# Fitting a helical minibinder to desulfoferrodoxin

This site on bacterial desulfoferrodoxin poses a mixed chemical problem. Its loops and strands place greasy side chains beside exposed backbone groups and glutamates, so a binder must cover nonpolar surface without stranding polar atoms that water would otherwise satisfy. All structures and binding effects described here are computed, not measured.

Target sequence: MTKAVEFYKCSLCGNVVEKIINGGGELVCCGQAMNLLKANSSDGAGEKHVPAVEVNGNVVSVKVGSVEHPMTEEHHIAFVVLVTEKTVQRVDLPHTGKPEAVFTLADDDKAVAAYEYCNLHGLWVAEI

Starting binder, 94 residues: GLIEEFLEKLKEKLEPYSNDPKVREFIEKMFKKLKKYMERVQKSDDPEEIQEIIREFGEEAKEIFEEYKPDDEDILQIILHKFVRAFMRFVRNR

A model of the two together, with the target as the first chain:
């Protein structure tokens, strides 16, 4: 069973949240509705944002992107999420590190998609 | 006092952006509004009034941002978030 992920952002303060269970209510932050992030919808460069995924056995390596994204306090990849058939896994990235993450799959699991969030250019996804 | 403490900390965080005159003008407008709304929140102990002040600050911050968002939208967005975060922390800690 493939899991869907939904991320919302407050355009005022920059809070990002994941809605894990959809109860139908409206998410509010800073006195306004939060915005659902649509993946791959920003004007950022695709080659620096679409996750580059390599699967070797049970190891899933994600680099952001095929051309390395900047990592500064002002402009960075904040987290990477791996969606598998059975799990949703997140690695938080410090702006001082490399824009990459490594995940391990259970033997009976399969990688489905990798997401990354850029603090300026939003959510991006690569199907696996 | 508390307001001045919050404003000084925010001023330090914004110093790297103050070399561009247009960005500096945006920052100056935002500081004027932030101080006004901090003073209004500090004088209130009514939860419904505080929620309305938060909504009003958010609307005004958004309007100022939209008036200034030219080719430098990324930088102004960073600064906007810092102002709003400072206000929300002040509301929580007042």
């Amino acid at each position: 069973m493939t899991k869907a992920v939904e991320f919302y952002k407050c355009s005022l303060c920059g809070n990002v949240v994941e809605k894990i269970i959809n109860g139908g209510g409206e998410l509010v932050c800073c006195g306004q509705a939060m915005n659902l992030l649509k993946a791959n919808s920003s004007d950022g460069a695709g080659e620096k944002h679409v996750p580059a995924v390599e699967v070797n056995g049970n190891v899933v390596s994600v680099k952001v992107g095929s051309v390395e994204h900047p990592m500064t306090e002002e402009h960075h990849i904040a987290f990477v999420v791996l969606v598998t058939e059975k799990t949703v896994q997140r690695v938080d990235l410090p702006h001082t590190g490399k824009p990459e993450a490594v995940f391990t799959l259970a033997d009976d699991d399969k990688a489905v998609a990798a997401y990354e969030y850029c603090n300026l250019h939003g959510l991006w996804v690569a199907e696996i | 006092g508390l307001i001045e403490e919050f404003l000084e900390k925010l001023k330090e965080k914004l110093e790297p952006y103050s070399n561009d005159p247009k960005v500096r003008e945006f920052i100056e407008k935002m500081f004027k509004k932030l101080k006004k709304y901090m003073e209004r929140v500090q004088k209130s102990d009514d939860p419904e009034e505080i929620q309305e002040i938060i909504r009003e600050f958010g609307e005004e911050a958004k309007e100022i941002f939209e008036e200034y968002k030219p080719d430098d939208e990324d930088i102004l967005q960073i600064i906007l978030h810092k102002f709003v975060r400072a206000f929300m922390r002040f509301v929580r800690n007042r």

The binder initially leans on helix 4, whose H81, V84 and R85 gather around the target's 11–14 stretch. Helices 1 and 3 touch target E74 and C30, respectively. Every swap is in the binder, and each variant is compared with the parent sequence, the best design so far.

## Variant 1

Applied to the parent sequence, G58F/V84F/R85V/M88Q strongly disfavors predicted binding. No reliable pose emerges. In the parent, helix 3's G58 grazes target L12, while helix 4's V84 rests on L12 and C13, R85 hydrogen-bonds to the C13 backbone, and M88 meets C30. Two new rings may crowd this patch, and valine cannot replace arginine's side-chain hydrogen bond.

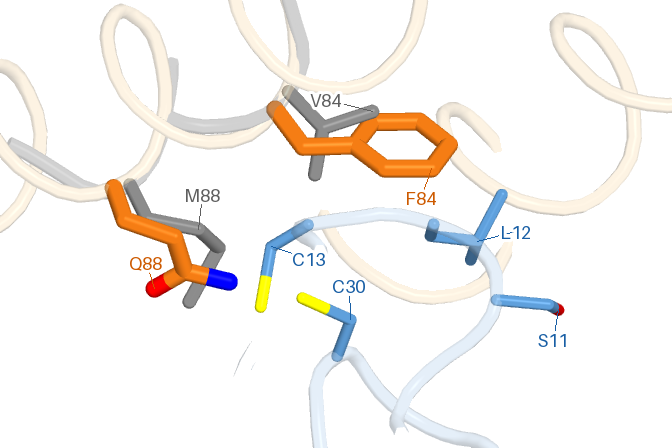
M88Q and V84F, laid onto the parent's pose near target L12, C13 and C30, with old side chains gray, new ones orange and target residues blue. Dashes in these pictures mark polar contacts in a single prediction; the text goes by what most predictions agree on, which may be fewer bonds.

## Variant 2

The predicted interface for G58F/K62R/D74N/R85D is much worse than the parent's, again with no dependable pose. Binder K62 originally brushes target L12 and Q32, and D74 lies against L120. Those two swaps are fairly conservative. Bulk at 58 and an aspartate unable to donate R85's hydrogen bond are likelier culprits, though neither is tested alone.

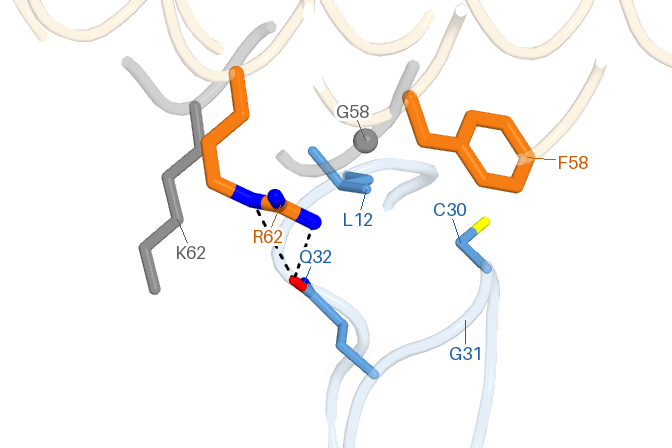
K62R and G58F near target L12, C30, G31 and Q32.

## Variant 3

When you put P16K/Q77T into the binder, predicted affinity rises. In helix 1, P16 has no steady contact, whereas K16 forms salt bridges with target E73 and E74. In helix 4, T77 gives up glutamine's hydrogen bond to target K9, and H81 moves its backbone hydrogen bond from target S11 to L12. Charge pairing plausibly outweighs the lost bond. Both swaps carry forward.

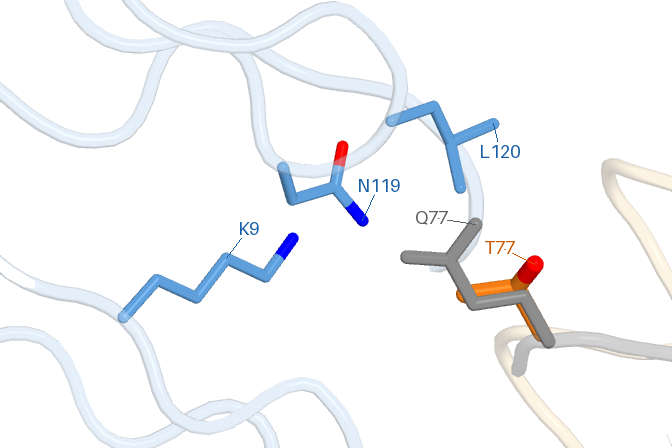
Q77T near target K9, N119 and L120.

## Variant 4

Carrying I54S/I78L/R85K/M88L, the binder is severely impaired in modelled binding. The small serine in helix 3 loses isoleucine's contact with target C30. In helix 4, L78 keeps target E74 but loses L120, L88 remains peripheral, and K85 only skims C13, without the backbone hydrogen bond. Keeping the positive charge at 85 may not be enough.

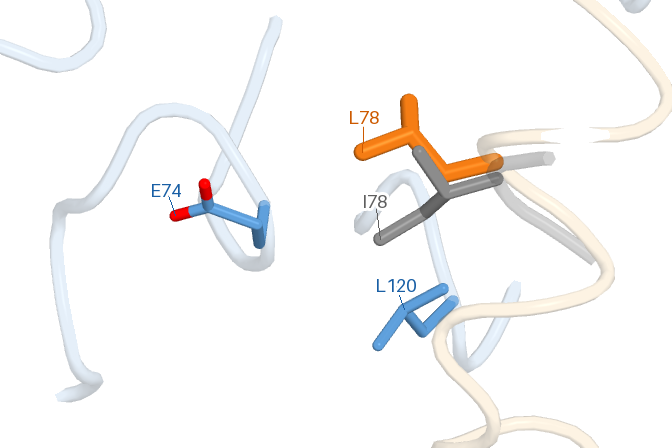
I78L beside target E74 and L120.

## Variant 5

With F31L/L76R/H81N, binding is expected to decrease sharply. Binder positions 31 and 76 make no steady contact before or after, but N81 abandons histidine's place on target L12, C13 and G14. The pose shifts, K16 loses target E73, and Y17 loses target E74. Binder D74 gains a hydrogen bond to H121, but binder E73 approaches the like-charged target D43. The imidazole may anchor the pose, although the other swaps could disturb the fold.

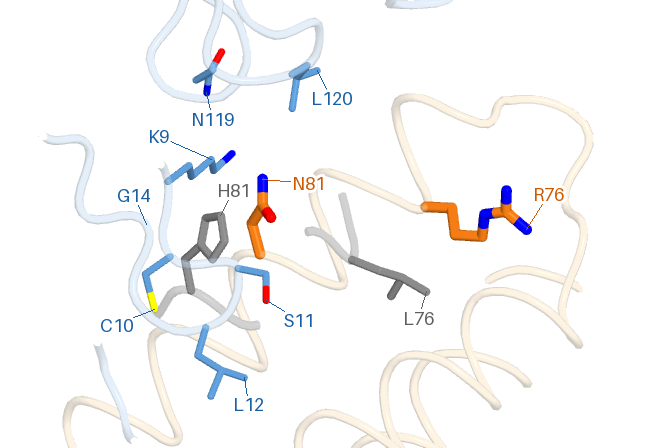
H81N and L76R with target K9, S11, L12, G14, N119 and L120.

## Variant 6

Applied to the parent, E48N/I54H/E73R/M88I favors predicted binding. H54 preserves the contact with target C30, I88 lightly touches C13 as well as C30, and the unchanged R55 now settles against G31. Binder positions 48 and 73 make no steady contact, but losing two acids and gaining a base may suit the site's acidic residues. All four swaps are kept.

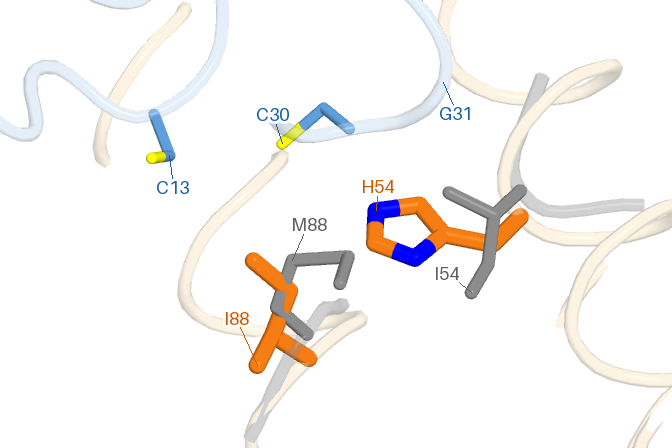
I54H and M88I near target C13, C30 and G31.

## Variant 7

The computed interface for L80F/R85H is far poorer than the parent's. Locally, little changes in helix 4: F80 still contacts target L12, and H85 retains the C13 backbone bond. Binder D74 and T77 even gain contacts with target H121 and L120. However, K16 loses target E73 and Y17 loses target E74, suggesting that accommodating the rings costs helix 1 some of its grip.

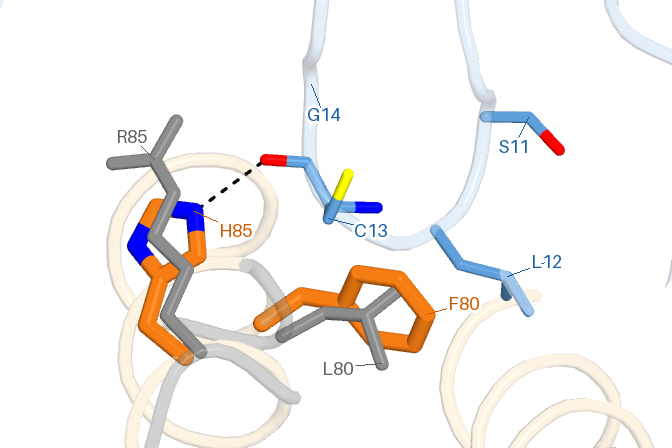
R85H and L80F along target S11, L12, C13 and G14.

## Variant 8

Put G58E/D72F/I75V/V84L into the binder and predicted affinity falls steeply. The pose becomes too uncertain to assign contacts. In the parent, binder D72 has no steady partner, I75 touches target E74, and G58 and V84 both border target L12. Enlarging those last two may overfill the space, as suspected in variant 1.

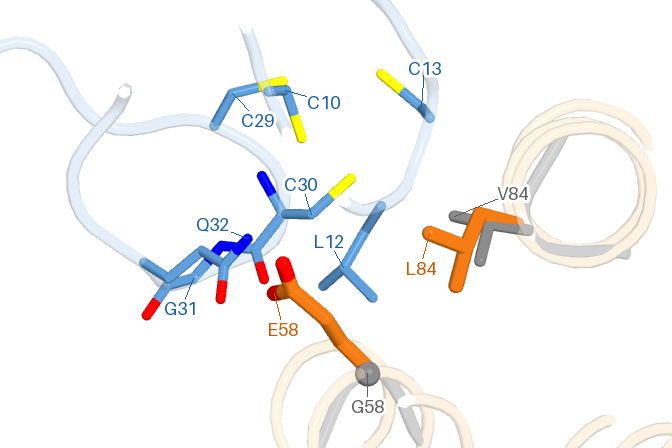
V84L and G58E, laid onto the parent's pose near target L12, C13 and C30.

## Variant 9

Carrying R73E/L80Q, the binder is impaired in predicted binding. Q80 trades leucine's packing on target L12 for a hydrogen bond to the S11 backbone. H81 also switches its bond from L12 to S11, and R55 leaves target G31. A new hydrogen bond need not repay lost nonpolar contact, and restoring the acid at binder position 73 may add to the cost.

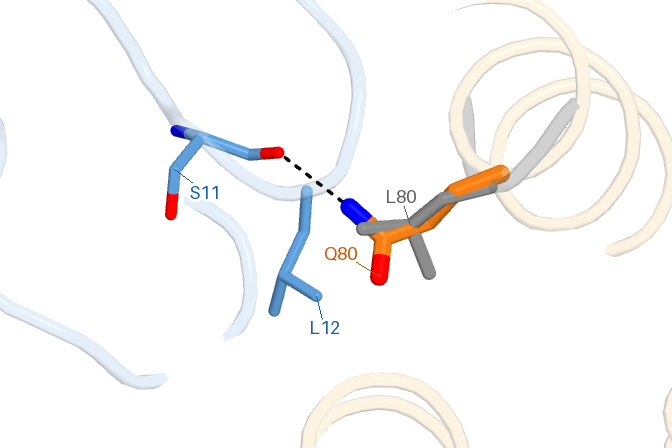
L80Q beside target S11 and L12.

## Variant 10

With R55K/L80F, binding is expected to drop substantially. In helix 3, K55 loses arginine's contact with target G31. F80 stays on target L12, but neighboring H81 no longer presses against S11. These modest changes hardly explain so large a loss, though its repetition from variant 7 casts suspicion on phenylalanine at 80.

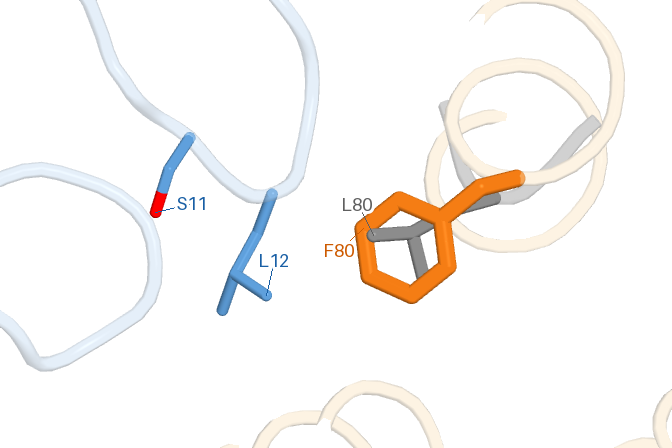
L80F beside target S11 and L12.

## Variant 11

Applied to the parent, D72L/R73E/V84T/I88F heavily disfavors modelled binding. Positions 72 and 73 still lack steady partners, and F88 loses isoleucine's light touch on target C13 and C30. T84 keeps valine's contacts and adds a hydrogen bond to the target L12 backbone, while H81 switches from that backbone to S11. The hydroxyl may compete with the histidine, so an added bond can be merely a trade.

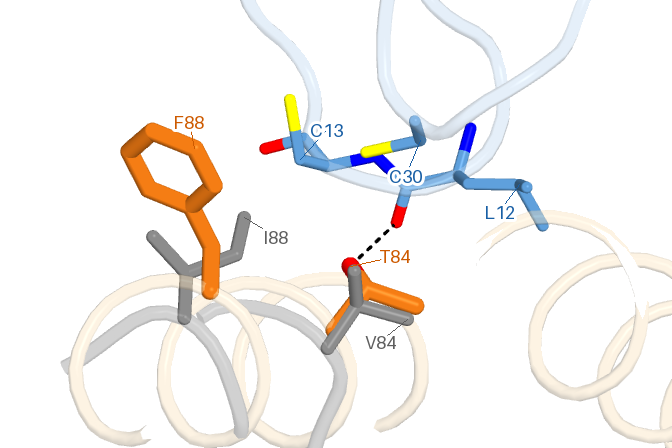
V84T and I88F near target L12, C13 and C30.

## Variant 12

The predicted interface for R55K/D72Y/I78V is better than the parent's. This time K55 keeps target G31, which further implicates L80F in variant 10. Y72 makes no steady contact. V78, one carbon smaller, holds target E74 but releases L120, while binder T77 takes up L120 and D74 hydrogen-bonds to target H121. The trimmed side chain may let helix 4 seat differently. All three swaps join the parent sequence.

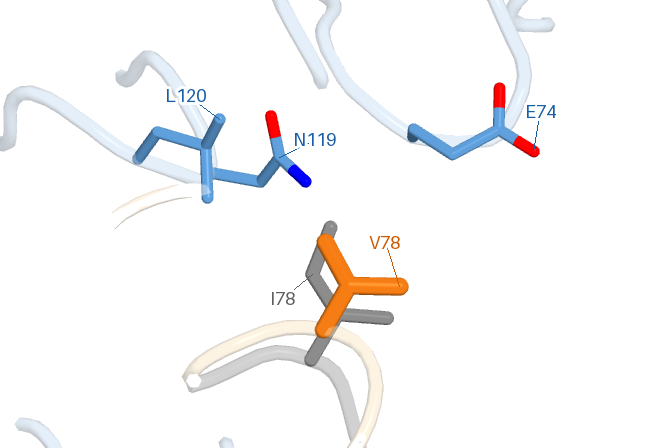
I78V near target E74, N119 and L120.

## Variant 13

When you introduce L80Y/V84I/R85K, predicted affinity falls a long way, and no trustworthy pose remains. These helix 4 positions cover target L12 and C13 in the parent. Even the conservative-looking swaps add bulk or remove the guanidinium that bonds to the C13 backbone, and this patch may have little tolerance for either.

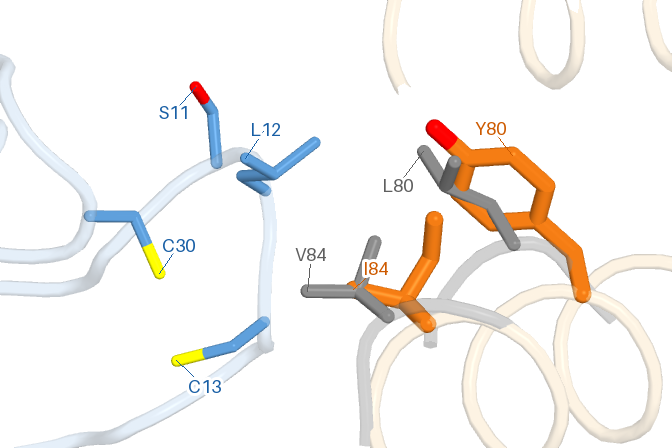
V84I and L80Y near target S11, L12, C13 and C30.

## Variant 14

Carrying D74V/V78N/H81Y, the binder is greatly impaired in computed binding and has no credible placement. Valine cannot make D74's hydrogen bond to target H121, asparagine replaces a nonpolar contact with target E74, and tyrosine may be too long for H81's seat along target S11 to G14. Any of these could contribute.

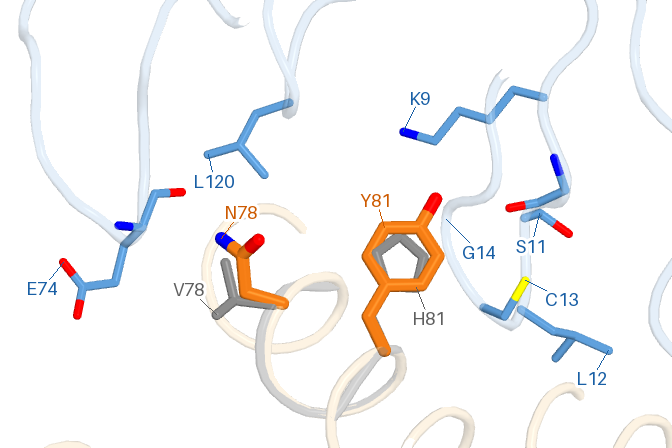
H81Y and V78N, laid onto the parent's pose near target S11 to G14, E74 and L120.

## Variant 15

With E5M/K33I/K55R, binding is expected to stay about level, and the parent is retained. Positions 5 and 33, in helices 1 and 2, have no steady target contact in either form. R55 lies against target G31 as lysine does, suggesting that either long, basic side chain serves.

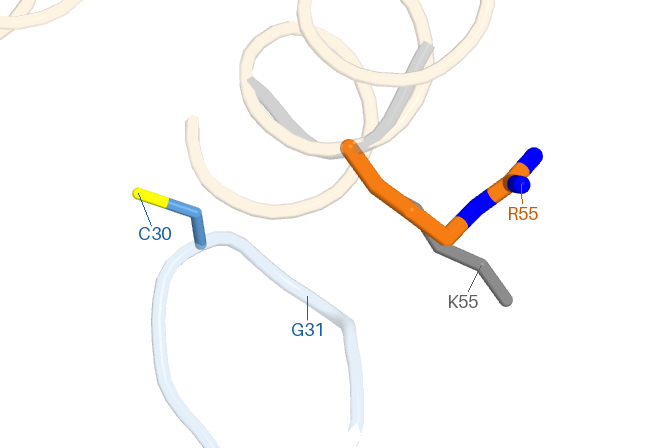
K55R beside target C30 and G31.

## Variant 16

Applied to the parent, F26Y/I75T/V78I/H81N disfavors predicted binding. Positions 26 and 75 have no steady contact before or after. I78 regains target L120, and binder R73 pairs with target D43. N81 keeps the L12 backbone bond, but its packing shrinks to C13 alone, while K16 loses target E73 and Y17 loses target E74. As in variant 5, asparagine seems a poor substitute for the histidine ring.

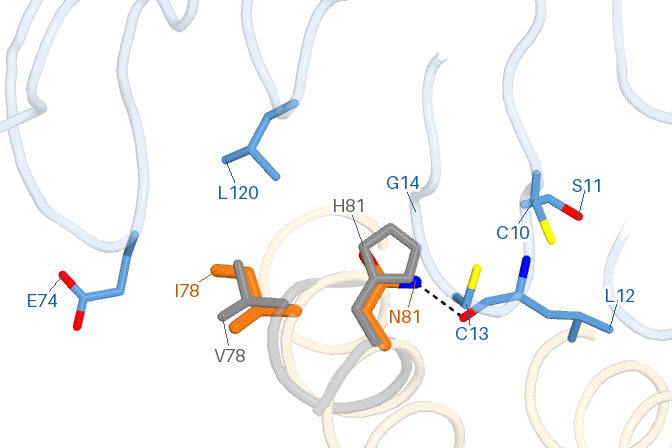
H81N and V78I near target S11 to G14, E74 and L120.

## What the target asks of a binder

The best design is variant 12, which carries P16K/E48N/I54H/R55K/D72Y/E73R/Q77T/I78V/M88I. It has a confidently modelled interface and is predicted to bind far better than the start.

Final binder: GLIEEFLEKLKEKLEKYSNDPKVREFIEKMFKKLKKYMERVQKSDDPNEIQEIHKEFGEEAKEIFEEYKPDYRDILTVILHKFVRAFIRFVRNR

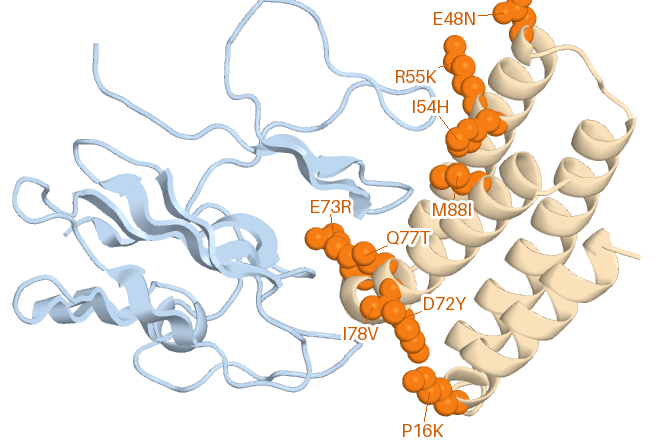
The final complex, with the target pale blue, the binder pale orange and side chains that differ from the start as orange spheres.

Because swaps always come in groups, preferences at single positions are inferences. The predictions favor a helix 4 core around target L12 and C13: leucine at 80 and valine at 84 for nonpolar packing, and histidine at 81 and arginine at 85 for packing combined with backbone hydrogen bonds.

Around that core, they favor basic K16 and K82 facing the target's E73/E74 pair, with Y17 hydrogen-bonding to E74 and a compact V78 against it. Binder D74 supplies a hydrogen-bond partner for target H121 and, with T77, covers L120. In helix 3, histidine at 54 covers target C30, and lysine or arginine at 55 covers G31.

The predictions argue against bulk at 58 or 84, aromatic rings at 80, replacing H81 or R85, and probably an acid at binder position 73. They also warn against counting a new hydrogen bond as progress before checking which contacts it displaces.